# Editing a helical minibinder against a bacterial acyltransferase

Target sequence: MNKVKRLSLLFRGKSLRLWKFISNEHYRSVSYRYFRDCGVVFKGKPKYINYDVDFDLTEPNKIFVGENTVIAKGTVLLTHDFSIECGLVAIGETQPDYEMQFLKEIHIGRDSFIGARSFILPGTIIGNNCIIGSGSVVSGKVPDNSIYAGNPAKFIAHTDEWARRKLKEKEYVKGTCKVK

Starting binder sequence: QESFAELLENLENEVMDIMASSSDGDDDDEDEVEEAFKSILRKVARAAIERGDFELASFVLSML

The two are predicted to dock like this:
């Protein structure tokens, strides 16, 4: 990536929070273009990604995010992990000249919600219509239509069944930000 | 009078044009970007104060 493009991205990252304060409508478009230009692979426009979400874009791995998905404040998506090197030291199996790492891509499906301050670990595959509870540590596979939460994240309920129950209870309200 | 979104867009375009015309590598990329961003913050704060938008002015000043 050339110097001009790199400096442009550094600047654009700093301005996201200001955009969000000034205009939520502009923020959704500005942040989408920013994260895409940083290297996140979108399978359609996301619904919302908070400006402070941390995408680990260590080459050659990619992070894929489906259409209409929300990634909430403080979430960290990790594609690499050097903790294996610590383990290899403990058993005397290190390599000369190289430190070992887990290096795996992340997939997040469409129409999903990643709760605030979650950690998405290398190799995680989250399906469509999934809800990840706030503060979760997620690894492995989260099947379509699932709610997972906790550390480590565990199955809570099917999204559709949970939603139908909430619809009958009707304890939710309209949000303050219009969607088109 | 332009909206604050239009003002910010125009200011950012100006900064991007300046950065694009700077062809050589420099030593403190983060410092250069930080100062450019602070320059925008000061201009937006000034405009917010002049227009009486003290909520925006307070927010922008907190980012300096």
């Amino acid at each position: 990536m050339n110097k001009v493009k790199r400096l442009s991205l550094l600047f654009r990252g700093k301005s996201l929070r200001l955009w969000k304060f000034i205009s939520n409508e502009h923020y959704r478009s500005v942040s989408y273009r920013y994260f895409r230009d940083c290297g996140v692979v979108f399978k359609g426009k996301p619904k919302y990604i908070n400006y402070d979400v941390d995408f680990d874009l260590t080459e050659p791995n990619k992070i894929f995010v489906g259409e209409n998905t929300v990634i909430a404040k403080g979430t960290v998506l990790l594609t690499h992990d050097f903790s294996i090197e610590c383990g290899l030291v403990a058993i005397g199996e290190t390599q000369p000249d190289y430190e070992m790492q887990f290096l795996k891509e992340i997939h997040i499906g469409r129409d999903s919600f990643i709760g605030a301050r979650s950690f998405i670990l290398p190799g995680t595959i989250i399906g469509n219509n999934c809800i990840i509870g706030s503060g979760s540590v997620v690894s492995g596979k989260v099947p379509d239509n699932s709610i997972y939460a906790g550390n480590p994240a565990k199955f809570i309920a099917h999204t559709d069944e949970w939603a139908r129950r909430k619809l009958k209870e009707k304890e939710y309200v309209k949000g303050t930000c219009k969607v088109k | 009078q332009e909206s604050f979104a239009e003002l910010l867009e125009n200011l950012e375009n100006e900064v991007m044009d300046i950065m694009a015309s700077s062809s050589d590598g420099d030593d403190d990329d983060e410092d250069e970007v930080e100062e450019a961003f602070k320059s925008i913050l000061r201009k937006v704060a000034r405009a917010a104060i002049e227009r009486g938008d003290f909520e925006l002015a307070s927010f922008v000043l907190s980012m300096l």

The site is a helical stretch near the acyltransferase's N-terminus. It presents hydrophobic Leu7, Leu10, Phe11, Leu18, Trp19, Phe21 and Ile22, alongside basic Lys3, Arg6, Arg12, Lys14 and Arg17. The 64-residue binder meets it with three helices and an acidic loop.

Every structure and outcome here comes from computational prediction, with nothing measured in an assay. Each step edits the parent sequence, the best binder so far. Residues belong to the binder unless assigned to the target.

## Step 1: p.Leu8Met, p.Glu34Gln, p.Phe37Met, p.Met63Arg

These edits give a large predicted loss, and the complex cannot be modelled reliably. In the parent, Leu8 lies against target Leu18, Trp19 and Ile22, while Phe37 covers target Phe11, Lys14 and Ser15. Flexible methionines may fit less snugly. Gln34 gives up the charge that pairs with target Lys14, and Arg63 adds positive charge near target Arg17.

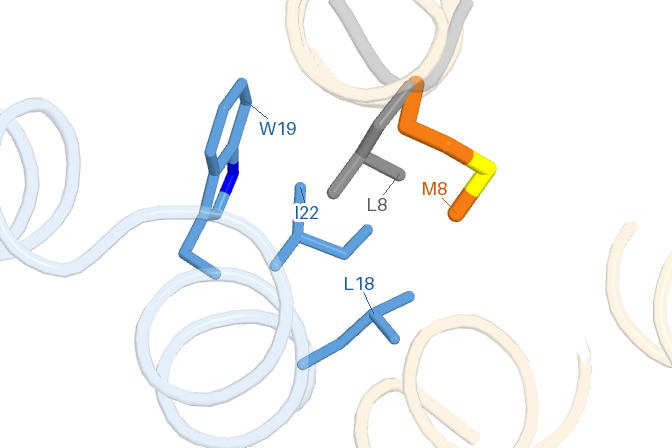
p.Leu8Met overlaid on the parent pose near target Leu18, Trp19 and Ile22, with the old side chain gray, the new one orange and target residues blue. Only one of the repeated predictions is pictured each time, with dashes for its possible hydrogen bonds; the text counts only contacts that most of the models share.

## Step 2: p.Glu12Ala, p.Phe59Leu

The predicted loss is large, and no dependable pose emerges. Alanine cannot make the hydrogen bonds that Glu12, in helix 1, forms with target Ser15 and Trp19. In helix 3, leucine replaces a ring spanning target Arg17, Leu18 and Phe21. Either edit could be responsible.

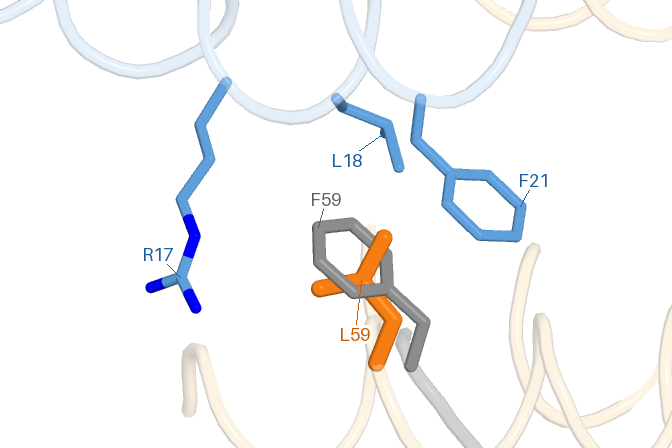
p.Phe59Leu beside target Arg17, Leu18 and Phe21.

## Step 3: p.Ala5Phe, p.Glu9Asp, p.Glu12Arg, p.Phe37Asn

A large predicted loss follows, with the binder's placement uncertain. Arg12 reverses the charge of a hydrogen-bond acceptor, and Asn37 puts a small polar group where a ring meets target Phe11. Phe5 adds bulk by target His26, while Asp9 shortens the reach toward target Trp19.

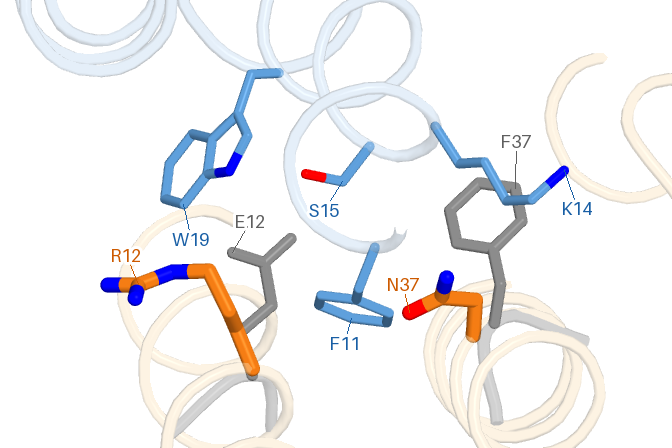
p.Glu12Arg and p.Phe37Asn overlaid on the parent pose near target Phe11, Lys14, Ser15 and Trp19.

## Step 4: p.Met16Val, p.Phe37Tyr

This pair brings a large predicted loss. Met16 reaches target Ser8, Phe11 and Arg12, whereas the shorter valine only grazes the serine. Tyr37 keeps the ring's contacts and adds a hydrogen bond to the backbone of target Lys14. Lost packing may outweigh that bond, or the hydroxyl may itself be costly to bury.

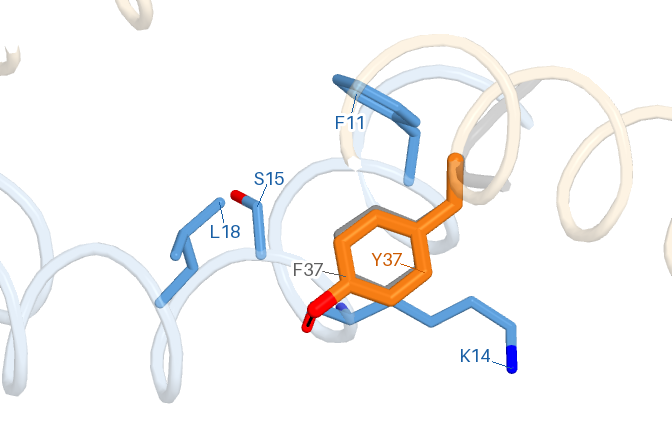
p.Phe37Tyr beside target Phe11, Lys14, Ser15 and Leu18.

## Step 5: p.Ala5Pro, p.Glu32Ala

The result is a predicted gain, and both edits enter the parent sequence. Pro5 keeps alanine's contact with target His26 and adds target Ile22, from which Phe4 recedes. Proline is often tolerated near the start of a helix, and its ring offers extra nonpolar surface. Position 32 makes no stable target contact either way, but an indirect contribution remains possible.

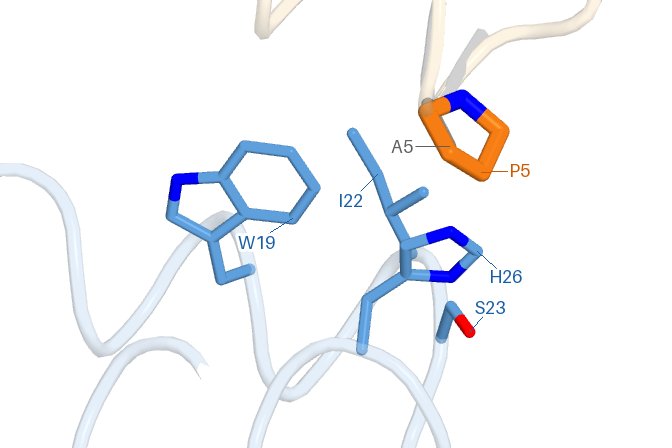
p.Ala5Pro beside target Trp19, Ile22, Ser23 and His26.

## Step 6: p.Met19Phe, p.Asp27Glu

The prediction is essentially unchanged, so the parent stays. Phe19, in helix 1, retains target Leu7 and Phe11 and adds target Ser8. Loop position 27 stays clear of the target. Elsewhere, Asp29 pairs with target Arg6, while Leu8, Met16 and Glu30 each shed a contact, so the changes may cancel.

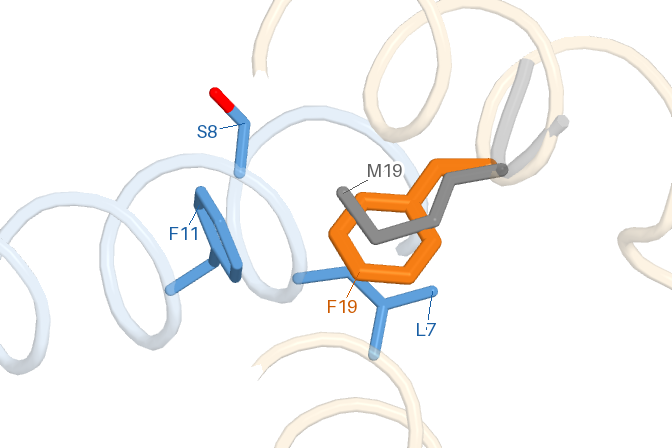
p.Met19Phe beside target Leu7, Ser8 and Phe11.

## Step 7: p.Asp26Glu, p.Glu30Ile, p.Glu34Asn, p.Phe37Gln

Together these produce a predicted loss. Gln37 hydrogen-bonds to target Ser15 and the backbone of target Lys14, but leaves target Phe11. Asn34 trades the salt bridge to that lysine for a hydrogen bond. Ile30 loosens contact with target Leu10, and position 26 stays marginal. The new polar bonds apparently do not repay the lost packing and charge.

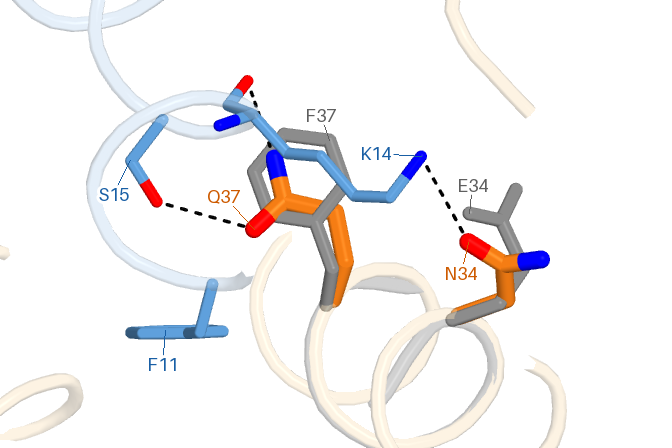
p.Phe37Gln and p.Glu34Asn beside target Phe11, Lys14 and Ser15.

## Step 8: p.Glu9Ala, p.Phe59Ile

Here the predicted loss is large. Ala9 still rests on target Trp19, but Ile59 keeps only target Phe21, losing target Arg17 and Leu18. The missing breadth of the ring is a plausible cause, even though Leu41 and Met63 pick up contacts nearby.

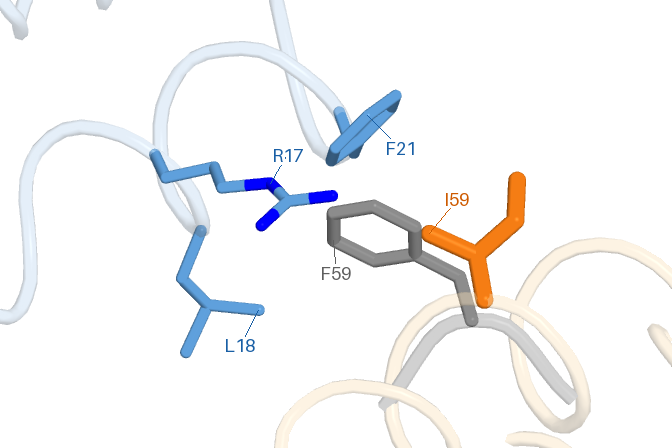
p.Phe59Ile beside target Arg17, Leu18 and Phe21.

## Step 9: p.Met19Glu, p.Val33Gln

The variant shows a large predicted loss and has no trustworthy pose. In the parent, both positions contact target Leu7 and Phe11, and Val33 also meets target Leu10 and Lys14. Burying a carboxylate and an amide against this largely oily patch is probably costly.

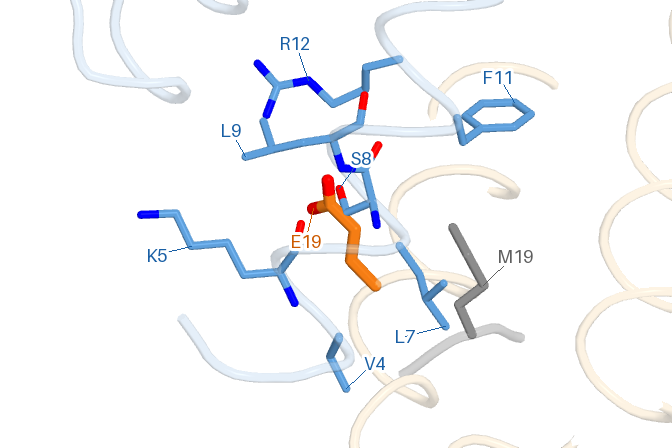
p.Met19Glu overlaid on the parent pose near target Leu7, Ser8, Phe11 and Arg12.

## Step 10: p.Glu9Ile, p.Glu12Phe, p.Asp24Thr, p.Ile40Trp

The combination incurs a large predicted loss. Phe12 touches target Phe11 and Arg12 but forfeits the hydrogen bonds to target Ser15 and Trp19. Trp40 extends beyond target Phe11 to Ser15 and Leu18, and Leu8 loses that leucine, perhaps through crowding. Ile9 retains target Trp19, while Thr24 drops a faint contact with target Lys3.

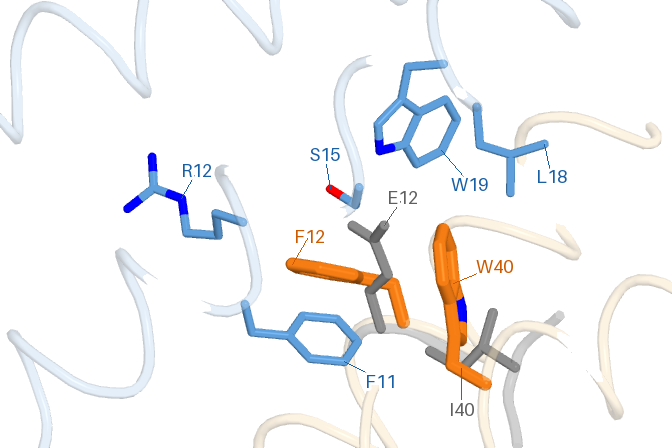
p.Glu12Phe and p.Ile40Trp beside target Phe11, Arg12, Ser15, Leu18 and Trp19.

## Step 11: p.Val15Asp, p.Gly25Pro

A large loss is predicted. Val15 packs against target Phe11, whereas charged aspartate hardly reaches it. In the loop, Pro25 loses glycine's backbone hydrogen bond to target Lys3, possibly because proline restricts the loop's shape.

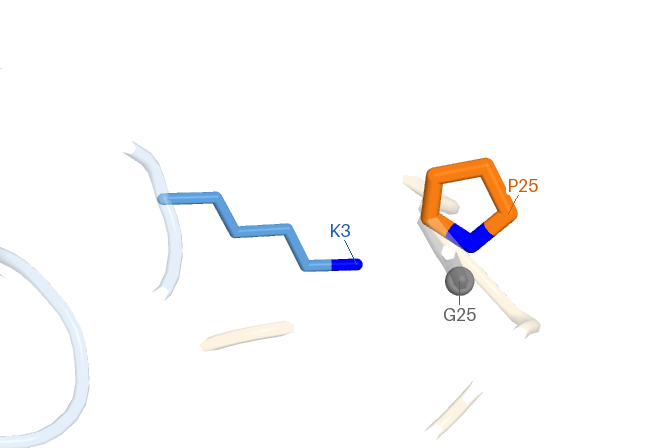
p.Gly25Pro beside target Lys3.

## Step 12: p.Phe4Tyr, p.Val15Ala, p.Phe37Gly, p.Glu55Ile

These edits amount to a large predicted loss. Gly37 retains only a trace of contact with target Phe11, likely leaving a gap and weakening helix 2. Ala15 still meets that ring, Tyr4 gains packing on target Ile22, and position 55 remains at the fringe of target Phe21.

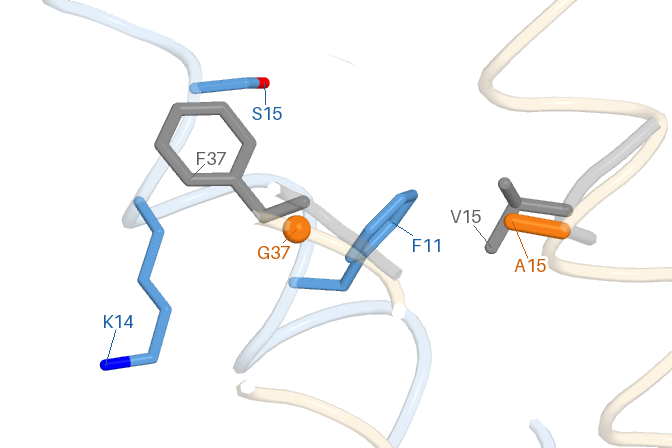
p.Phe37Gly and p.Val15Ala beside target Phe11, Lys14 and Ser15.

## Step 13: p.Leu8Val, p.Ile40Val, p.Leu41Trp, p.Phe59His

The outcome is a predicted loss. Val8 and His59 both release target Leu18, and His59 also leaves target Arg17. Val40 keeps target Phe11. Bulky Trp41 reaches target Leu18 and Ile22 and hydrogen-bonds to target Ser15. Glu12 loses its own bond to that serine, suggesting that the tryptophan displaces existing contacts as it adds new ones.

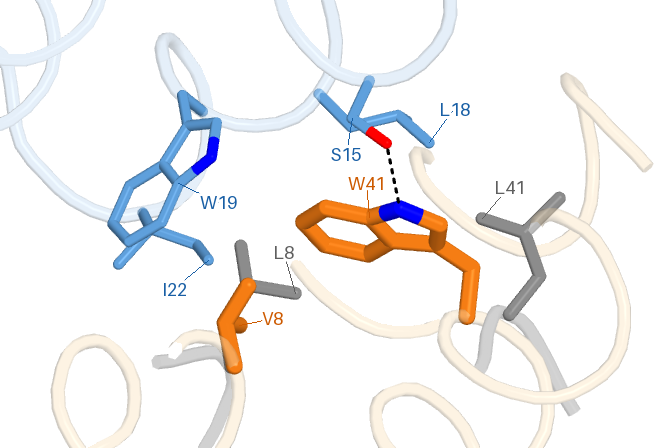
p.Leu8Val and p.Leu41Trp beside target Ser15, Leu18, Trp19 and Ile22.

## Step 14: p.Leu8Lys, p.Glu9Lys, p.Asp27Glu, p.Phe59Tyr

With a large predicted loss, the binder finds no convincing placement. Lys8 puts charge where leucine meets target Leu18, Trp19 and Ile22, and Lys9 adds another next to a basic target surface. Tyr59 adds a hydroxyl to the ring facing target Phe21, though its effect cannot be separated. Position 27 has no steady contact to lose.

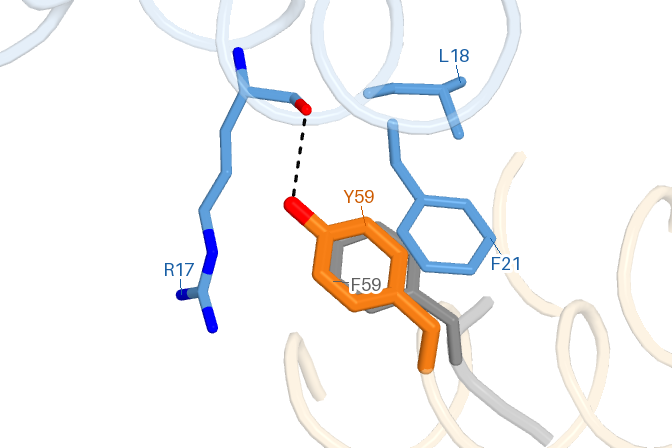
p.Phe59Tyr beside target Arg17, Leu18 and Phe21.

## Step 15: p.Glu12Asp, p.Met16Glu, p.Phe37Leu, p.Leu56Val

The predicted loss is large, and the pose is unresolved. Asp12 keeps the charge but may be too short to bridge target Ser15 and Trp19. Glu16 brings charge beside target Phe11, while Leu37 and Val56 offer less surface to target Phe11 and Phe21, respectively.

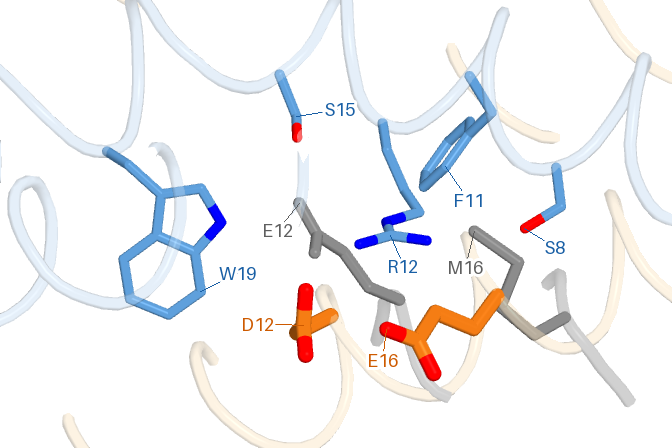
p.Glu12Asp and p.Met16Glu overlaid on the parent pose near target Ser8, Phe11, Arg12, Ser15 and Trp19.

## Step 16: p.Phe37Thr, p.Val60Met

This variant suffers a large predicted loss. Small, polar Thr37 only brushes target Phe11 and Lys14. Met60 reaches target Leu18 and Ile22, but neighbouring Phe59 loses target Arg17 and Leu18. The added packing seems unable to offset the weakened ring contacts.

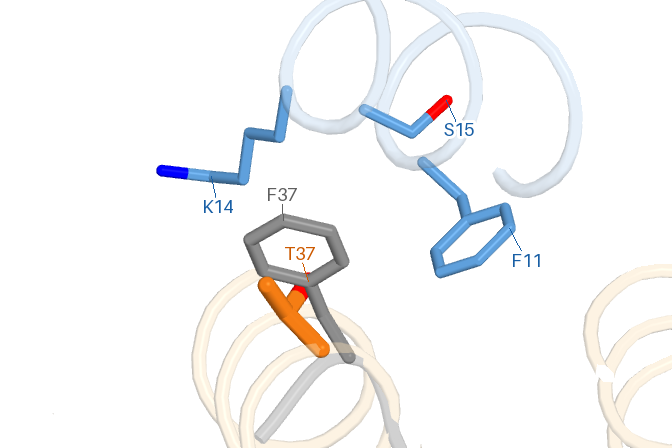
p.Phe37Thr beside target Phe11, Lys14 and Ser15.

## Step 17: p.Leu8Ala, p.Asp27Glu, p.Asp28Tyr, p.Glu30Asp

The edits yield a large predicted loss, with no credible arrangement of the complex. Alanine is probably too small to replace Leu8 against target Leu18, Trp19 and Ile22. Asp30 shortens a side chain that touches target Leu10, while loop positions 27 and 28 lack lasting contacts in the parent.

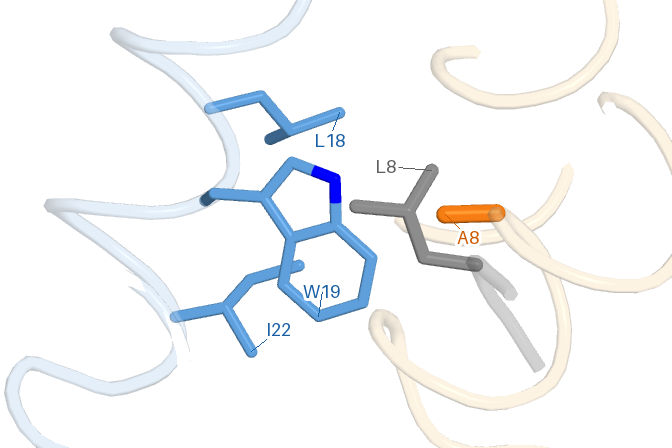
p.Leu8Ala overlaid on the parent pose near target Leu18, Trp19 and Ile22.

## Step 18: p.Met19Phe, p.Val33Ala, p.Glu34Asp, p.Ile40Val

This set gives a predicted gain, and all four edits are kept. Phe19 covers target Leu7, Ser8 and Phe11. Ala33 keeps target Leu10 and Phe11 but releases target Leu7 and Lys14. Asp34 preserves the salt bridge to that lysine and now packs against it too. Val40 retains target Phe11, and Asp29 gains a salt bridge to target Arg6.

Since p.Met19Phe brings no gain alongside p.Asp27Glu in step 6, its context seems to matter. Smaller side chains on helix 2 may let the new ring settle, but no single edit can be credited.

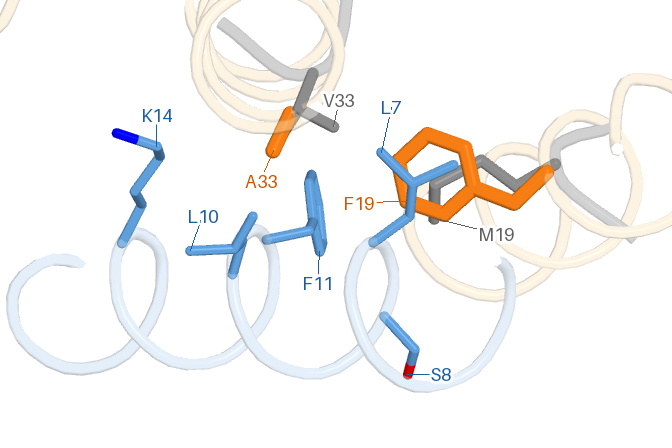
p.Val33Ala and p.Met19Phe beside target Leu7, Ser8, Leu10, Phe11 and Lys14.

## The resulting binder

The best design combines steps 5 and 18. It is a predicted gain over the start and has a confidently modelled interface.

Final binder sequence: QESFPELLENLENEVMDIFASSSDGDDDDEDAADEAFKSVLRKVARAAIERGDFELASFVLSML

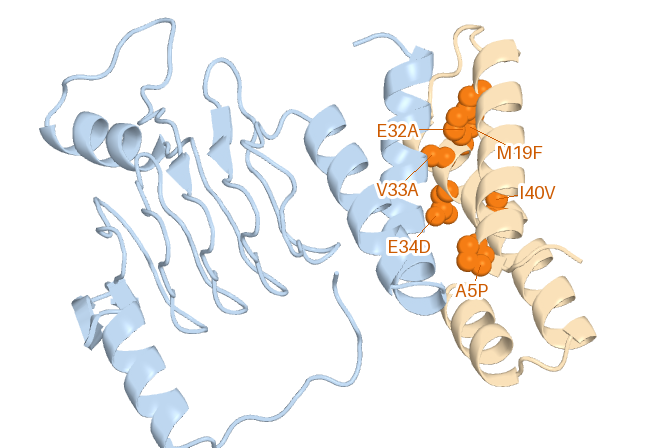
The final complex, with the target pale blue, the binder pale orange and side chains that differ from the start as orange spheres.

## What this target wants

The predictions favor a nonpolar enclosure for target Phe11, formed by Val15, Met16, Phe19, Ala33, Ala36, Phe37 and Val40. Positions 33 and 40 can be small. Further along, they favor Leu8 against target Leu18 and Trp19, Pro5 by target Ile22 and His26, and Phe59 across target Arg17, Leu18 and Phe21.

The preferred polar contacts are Glu12 hydrogen-bonding to target Ser15 and Trp19, Asp29 pairing with target Lys3 and Arg6, and acids at 30 and 34 pairing with target Lys14.

Every variant replacing Leu8, Glu12, Phe37 or Phe59 is a predicted loss, although each carries other edits too. The predictions therefore argue against changing those four, against charge at positions 8, 15, 16 or 19, and against tryptophan at 40 or 41, where new contacts come with the loss of established ones.